The target is a peptidase inhibitor I78 family protein from Sphingomonas, or possibly one domain of it.

Target sequence: MAAAVLLSGCATGTSGSSSAEGAMCNANAAEKFVGRPLEGNQEAAQRAAAARVVRTYITGSALTMDFRQDRLNIETTPEGIITQVSCG

Starting nanobody, numbered sequentially along the chain: EVQLVESGGGLVQAGGSLRLSCAASGFPLASNLVTWYRQAPGKEREWVAAINPGGLTNYADSVKGRFTISRDNSKNTVYLQMNSLKPEDTAVYYCNVFERLSKFLAVSYWGQGTQVTVSS

Structure prediction before any mutation:
């Protein structure tokens, strides 16, 4: 297994990422989605990051300061274009 | 004064090519997300392509492999090279720039649009 296998639901990541359940989010793997619409891409971005949960928000929204190692945060424009992805 | 000006539209036969330009004045494009949209008559605006601050490009499936977005920082201009044009590419094309001013503040700029018409 040379790379993370996200389709089987059990995989070893290349940059410290884990499999789906209890997996650590890898925001770098989802950076390719920056510039795409959130619509139609949220699930793919979550899957690429190996994140168990997703939080989306528009630039400038107040967010809780809690940290979740399994959560992908997706920032968008008001028009719904992904501008930033992060884990936490 | 901040302005975005699209140019390069026109009438072209199917299979042809056009290059659209989005030129900015009043702010640099180099650090901003730049997005091309299009809107055909009677249709909702459609996202086409984007180039992010780091230079990463993304394309709608309908144009992938035919369109190429690029940025020339020395001319403060973003281009959309459109090859293998089809009648369904006929639309007004708009440039949008998302400028982040701070962690909590961003501004979005729109151009006036440039008409592309592809005849069969």
């Amino acid at each position: 297994m040379a790379a993370a296998v996200l389709l089987s639901g059990c995989a070893t990541g290349t940059s410290g990422s884990s499999s789906a359940e209890g997996a650590m989010c890898n925001a770098n793997a989802a950076e390719k989605f920056v510039g795409r619409p959130l619509e139609g891409n949220q699930e793919a971005a979550q899957r690429a990051a190996a994140a168990r949960v997703v939080r989306t928000y528009i630039t400038g929204s107040a967010l809780t300061m809690d940290f979740r190692q399994d959560r992908l945060n997706i920032e968008t424009t008001p028009e719904g274009i992904i501008t930033q992805v992060s884990c936490g | 004064e901040v302005q975005l000006v699209e140019s390069g539209g026109g009438l072209v036969q199917a299979g042809g090519s056009l290059r659209l330009s989005c030129a900015a004045s009043g702010f640099p494009l180099a650090s901003n997300l730049v997005t091309w949209y299009r809107q055909a008559p009677g249709k909702e605006r459609e996202w086409v392509a984007a180039i992010n601050p780091g230079g990463l490009t993304n394309y709608a499936d309908s144009v992938k492999g035919r369109f190429t977005i690029s940025r020339d920082n020395s001319k403060n201009t973003v281009y959309l090279q459109m090859n293998s044009l089809k009648p369904e590419d006929t639309a007004v094309y708009y440039c949008n720039v998302f400028e982040r001013l701070s962690k909590f503040l961003a501004v979005s700029y729109w151009g006036q649009g440039t008409q592309v018409t592809v005849s069969s």

All structures and outcomes here were computed by a model, and none was measured at the bench.

## Design 1: positions 56 and 100

Changing the nanobody's leucine 56 to isoleucine and arginine 100 to lysine left predicted affinity about the same. In CDR2, Ile56 lost steady contact with the target's Lys32. In CDR3, Lys100 preserved the salt bridge to the target's Glu75, touched its Thr59 and hydrogen-bonded to its Gln84. Either positive side chain could evidently pair with the glutamate. The starting design remained the current lead.

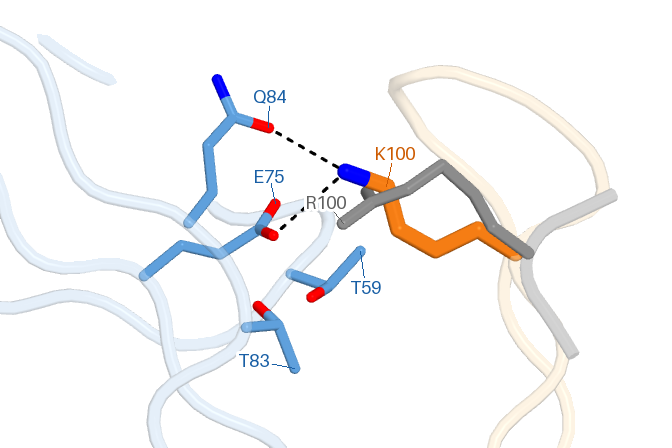
Arginine 100 to lysine near target Thr59, Glu75 and Gln84, with the old side chain gray, the new one orange and target residues blue. Each close-up shows one of several predicted models, with close polar atoms joined by dashes; the text goes by what most predictions agree on, which may be fewer bonds.

## Design 2: positions 98 and 100

Predicted affinity fell with phenylalanine 98 to alanine and arginine 100 to threonine, and the model could not place the nanobody confidently. Phe98, in CDR3, had rested against the target's Thr59, Thr77 and Thr83. Alanine lacks the ring and threonine lacks arginine's charge, so either loss could have been responsible.

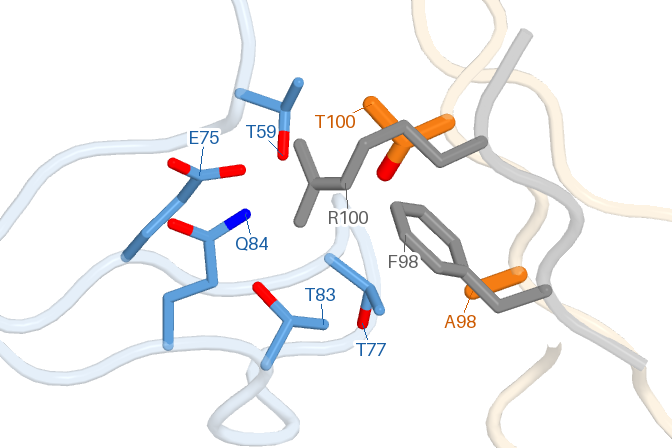
Phenylalanine 98 to alanine and arginine 100 to threonine, with target Thr59, Glu75, Thr77 and Thr83.

## Design 3: positions 52 and 98

Asparagine 52 to tyrosine, paired with phenylalanine 98 to glutamate, was predicted to be strongly deleterious. No reliable binding geometry emerged. Tyrosine may have been too bulky where CDR2's Asn52 had met the target's Val34, while glutamate put a charge where a ring had covered the target's threonines.

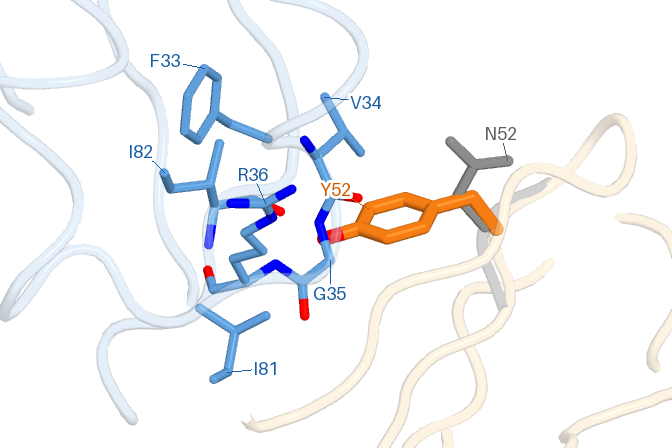
Asparagine 52 to tyrosine, overlaid on the earlier pose near target Val34 and Gly35.

## Design 4: positions 33, 52, 98 and 108

Leucine 33 to tyrosine, asparagine 52 to leucine, phenylalanine 98 to asparagine and serine 108 to tyrosine together lowered predicted affinity sharply. CDR1's Leu33 had touched the target's Gly35, and CDR3's Ser108 had grazed its Glu79. Crowding or the loss of the Phe98 ring might explain the result, but the modelled complex was too uncertain to say.

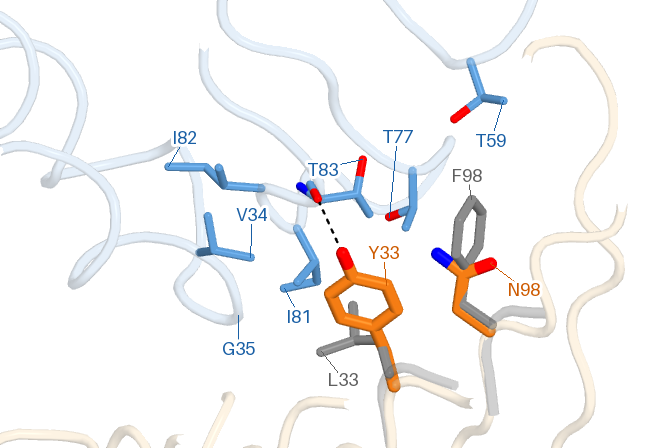
Leucine 33 to tyrosine and phenylalanine 98 to asparagine, with target Gly35, Thr59, Thr77 and Thr83.

## Design 5: positions 33, 50, 58 and 100

Predicted affinity decreased steeply with leucine 33 to glutamate, alanine 50 to leucine, asparagine 58 to proline and arginine 100 to serine. The model found no convincing placement. In CDR2, Ala50 had sat against the target's Gly35, and Asn58 had hydrogen-bonded to its Arg36 and the backbone of its Lys32 and Val34. Proline cannot reproduce that network, and serine cannot form a salt bridge.

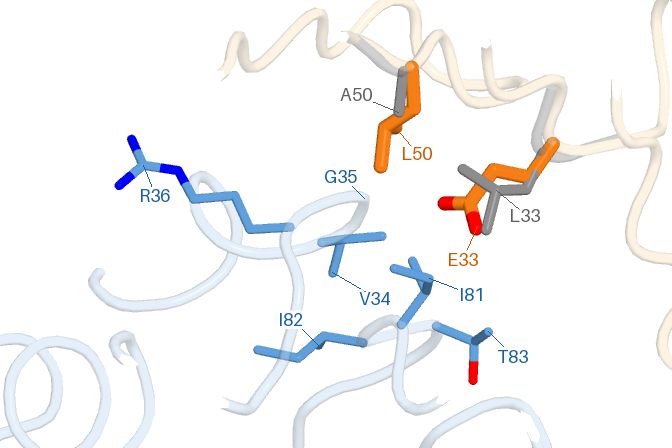
Leucine 33 to glutamate and alanine 50 to leucine, overlaid on the earlier pose near target Gly35 and Ile81.

## Design 6: positions 52 and 98

With asparagine 52 to serine and phenylalanine 98 to tyrosine, predicted affinity rose. Tyr98 kept a ring against the target's Thr77 and Thr83 and added a hydrogen bond to its Thr59. Threonine offers both a methyl group and a hydroxyl, which plausibly suited tyrosine, though the pair's effects were not separated. Ser52 only brushed the target's Val34. Elsewhere, the nanobody's Leu33 reached target Ile81, and its Ser108 hydrogen-bonded to target Glu79. This became the current lead.

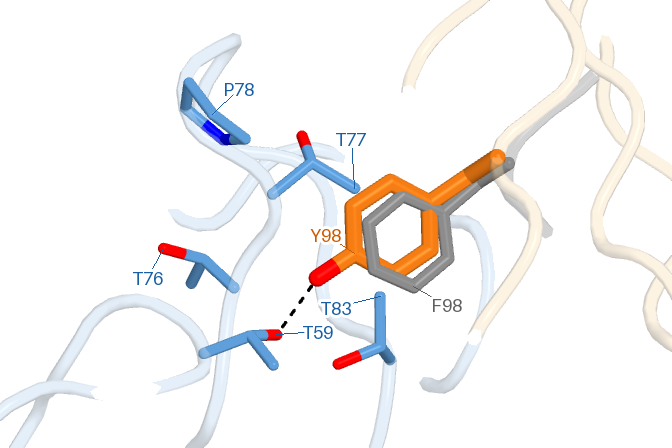
Phenylalanine 98 to tyrosine among target Thr59, Thr77 and Thr83.

## Design 7: positions 31, 52, 56 and 98

Serine 31 to isoleucine, serine 52 to threonine, leucine 56 to isoleucine and tyrosine 98 to phenylalanine were jointly expected to reduce affinity. Ile31 in CDR1 stayed clear of the target, while Thr52 and Ile56 lay against the target's Val34 and Lys32, respectively. Phe98 kept its packing but lost the hydrogen bond to target Thr59, a likely contributor. The nanobody's Leu33 and Tyr37 also let go of target Ile81, and its Ser108 of target Glu79.

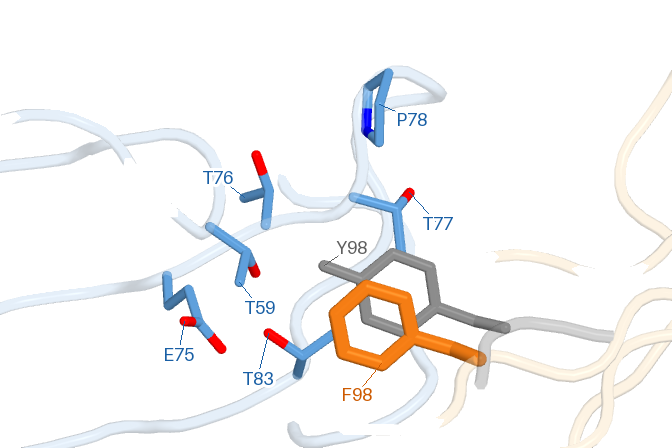
Tyrosine 98 to phenylalanine beside target Thr59, Thr77 and Thr83.

## Design 8: positions 58 and 108

Combining asparagine 58 to leucine with serine 108 to aspartate caused a large fall in predicted affinity and left the docking uncertain. Leucine is close to asparagine in size but has no amide to bond with the target's Lys32-to-Arg36 stretch. Aspartate may also have been repelled by the target's Glu79, which Ser108 had hydrogen-bonded to.

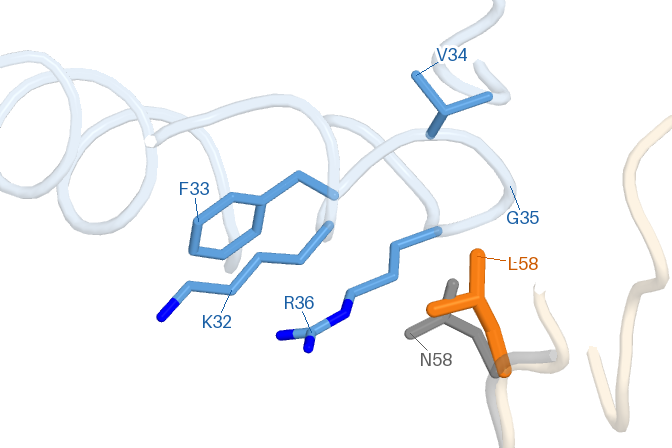
Asparagine 58 to leucine, overlaid on the earlier pose near target Lys32, Val34 and Arg36.

## Design 9: positions 31, 54, 56 and 104

Predicted affinity increased with serine 31 to isoleucine, glycine 54 to serine, leucine 56 to valine and phenylalanine 104 to asparagine. Ile31 again made no lasting contact. In CDR2, Ser54 now grazed the target's Glu31, Val56 stayed on its Lys32, and Ser52 settled against its Val34. In CDR3, Asn104 lay against target Gly60, which phenylalanine had only skimmed.

A closer fit of both loops may have helped. The contacts with target Ile81 and Glu79 that vanished in design 7 vanished here too, so they appeared dispensable. All four substitutions entered the current lead.

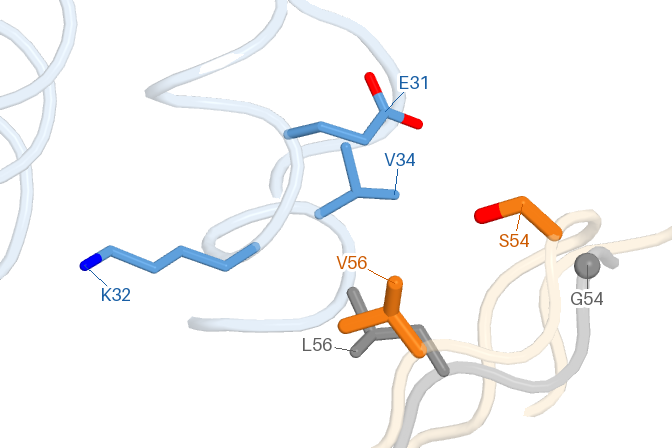
Leucine 56 to valine and glycine 54 to serine, with target Glu31, Lys32 and Val34.

## Design 10: positions 98 and 103

Tyrosine 98 to serine and lysine 103 to tyrosine were expected to reduce affinity greatly. Tyr98 had bonded to the target's Thr59 and covered its Thr77, Pro78 and Thr83, whereas Ser98 reached only Thr77. A hydroxyl without the ring was apparently insufficient. In CDR3, Tyr103 traded faint contact with target Thr59 and Glu75 for faint contact with Gly60. New packing by the nanobody's Leu33 and Ala106 did not compensate.

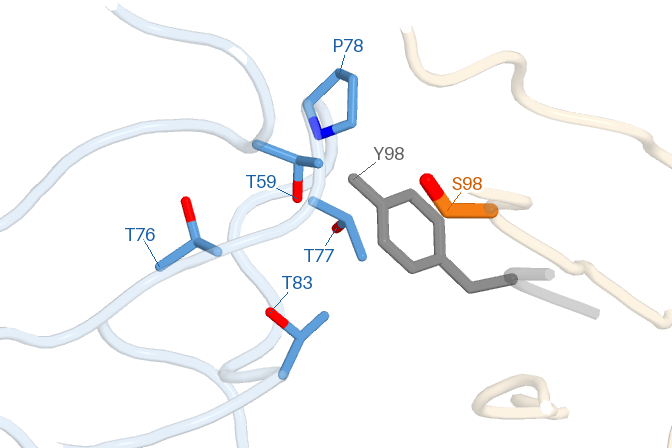
Tyrosine 98 to serine near target Thr59, Thr77, Pro78 and Thr83.

## Design 11: positions 103 and 105

Lysine 103 to proline with leucine 105 to histidine was predicted to be beneficial. The contacts did not explain why: both positions still just brushed the target's Thr59, and position 103 its Glu75. Proline may have stiffened CDR3 in a useful shape, though that is conjecture. The pair was carried into the current lead.

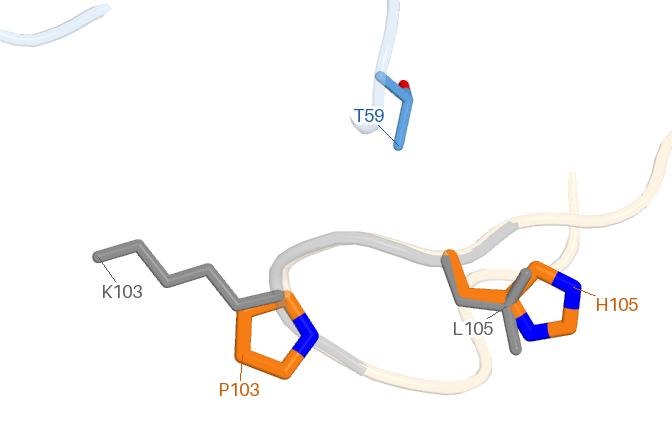
Lysine 103 to proline and leucine 105 to histidine, with target Thr59.

## Design 12: positions 98 and 103

Substituting tyrosine 98 to isoleucine and proline 103 to isoleucine lowered predicted affinity. Ile98 held on to the target's Thr77 and Thr83 but lost its Pro78 and the hydrogen bond to Thr59, suggesting that hydrophobic bulk alone fell short. The backbone of Ile103 gained a hydrogen bond to target Gln84, and the nanobody's Leu33 gained packing, while its Ser52 slipped off target Val34.

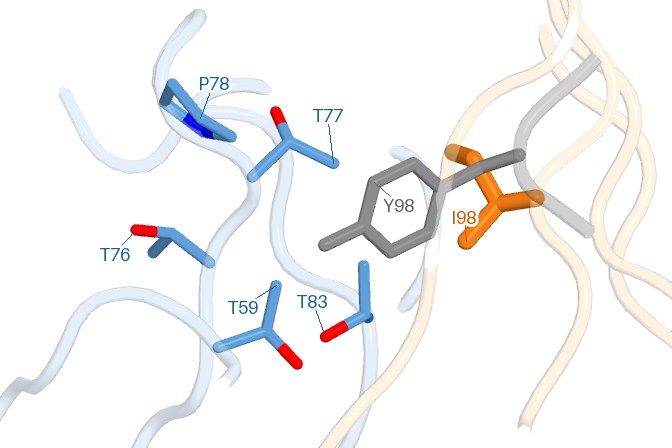
Tyrosine 98 to isoleucine near target Thr59, Thr77, Pro78 and Thr83.

## Design 13: positions 56, 58, 98 and 100

Predicted affinity fell heavily after valine 56 to glutamine, asparagine 58 to leucine, tyrosine 98 to arginine and arginine 100 to isoleucine. No trustworthy complex was obtained. The Asn58 amide, the Tyr98 ring and the charge that paired with the target's Glu75 all went at once, so the cost could not be apportioned.

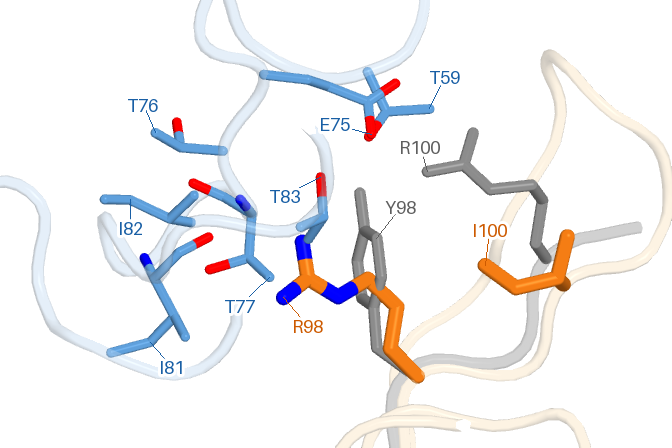
Tyrosine 98 to arginine and arginine 100 to isoleucine, overlaid on the earlier pose near target Thr59, Glu75 and Thr77.

## Design 14: positions 106 and 108

Alanine 106 to glutamate and serine 108 to histidine were predicted to be highly deleterious, with no dependable placement on the target. These small CDR3 residues had lightly touched the target's Thr59 and Glu79, respectively. Larger side chains may have crowded the interface edge or reshaped the loop.

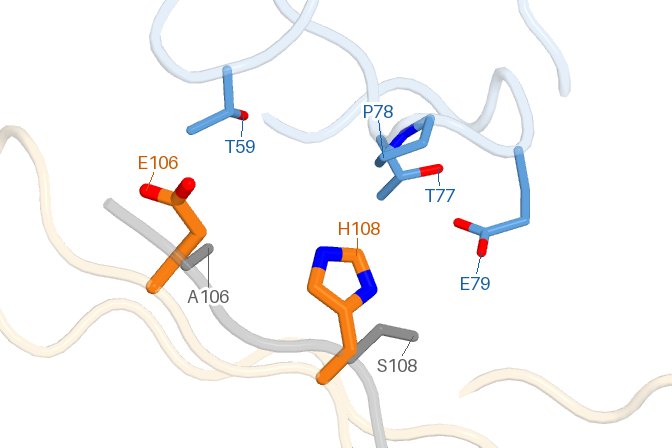
Alanine 106 to glutamate and serine 108 to histidine, with target Thr59 and Glu79.

## Design 15: positions 34 and 102

The nanobody's valine 34 to threonine in CDR1 and serine 102 to threonine in CDR3 were predicted to be roughly neutral. Neither position contacted the target consistently before or after, which fitted the result. The current lead stayed as it was.

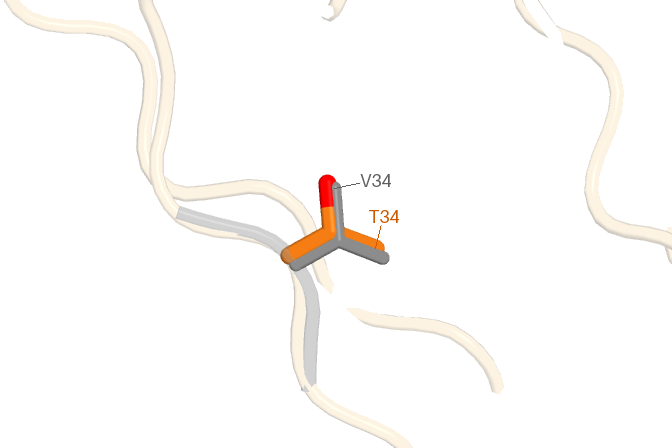
Nanobody valine 34 to threonine, with no target residue close enough to draw.

## Design 16: positions 52, 58, 98 and 103

Serine 52 to alanine, asparagine 58 to serine, tyrosine 98 to phenylalanine and proline 103 to glycine brought a large decrease in predicted affinity. Ser58 still touched the target's Arg36 but made none of asparagine's hydrogen bonds, and Phe98 lost the bond to its Thr59. Ala52 loosened on target Val34, and Gly103 lost contact. The missing hydrogen bonds were plausibly the main cost.

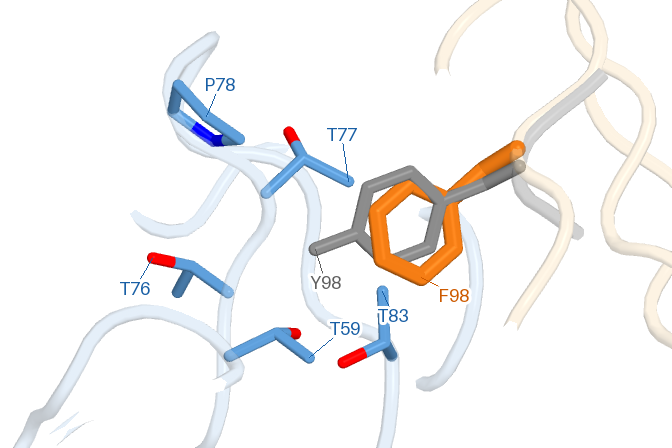
Tyrosine 98 to phenylalanine, with target Thr59, Thr77, Pro78 and Thr83.

## What the predictions favor

Design 11 was the best overall, carrying Ile31, Ser52, Ser54, Val56, Tyr98, Pro103, Asn104 and His105. Its predicted affinity was far above the starting design's, and its interface was modelled with moderate confidence.

Final sequence: EVQLVESGGGLVQAGGSLRLSCAASGFPLAINLVTWYRQAPGKEREWVAAISPSGVTNYADSVKGRFTISRDNSKNTVYLQMNSLKPEDTAVYYCNVYERLSPNHAVSYWGQGTQVTVSS

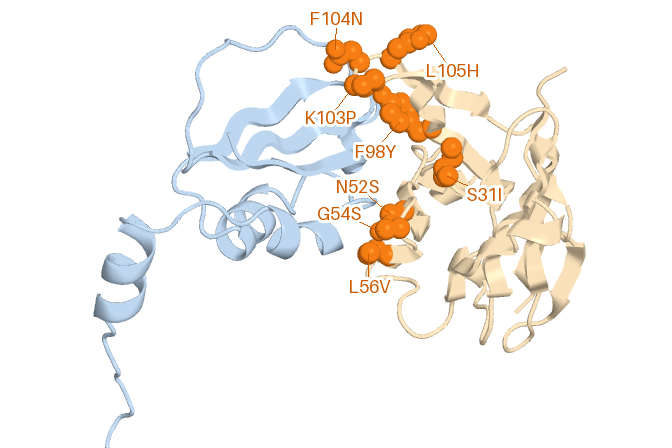
The final complex, with the target pale blue, the nanobody pale orange and side chains that differ from the start as orange spheres.

Along the target's Lys32-to-Pro37 stretch, the predictions favor asparagine at nanobody position 58 for its hydrogen bonds, with compact Ala50, Ser52 and Val56 alongside. Framework Trp47, never varied, bonded to the backbone of target Gly35 and lay against its Arg36, Pro37 and Ile81. Framework Trp110 rested on target Glu79.

On the target's patch of Thr59, Thr77, Pro78 and Thr83, the predictions favor an aromatic ring at nanobody position 98, preferably tyrosine. Target Glu75 calls for a positive side chain at position 100, either arginine or lysine.

They argue against replacing Asn58, removing the ring at 98 or the charge at 100, and enlarging the side chains at 50, 52, 106 or 108. Every design combined substitutions, so these preferences remain inferences, best supported at positions 58 and 98.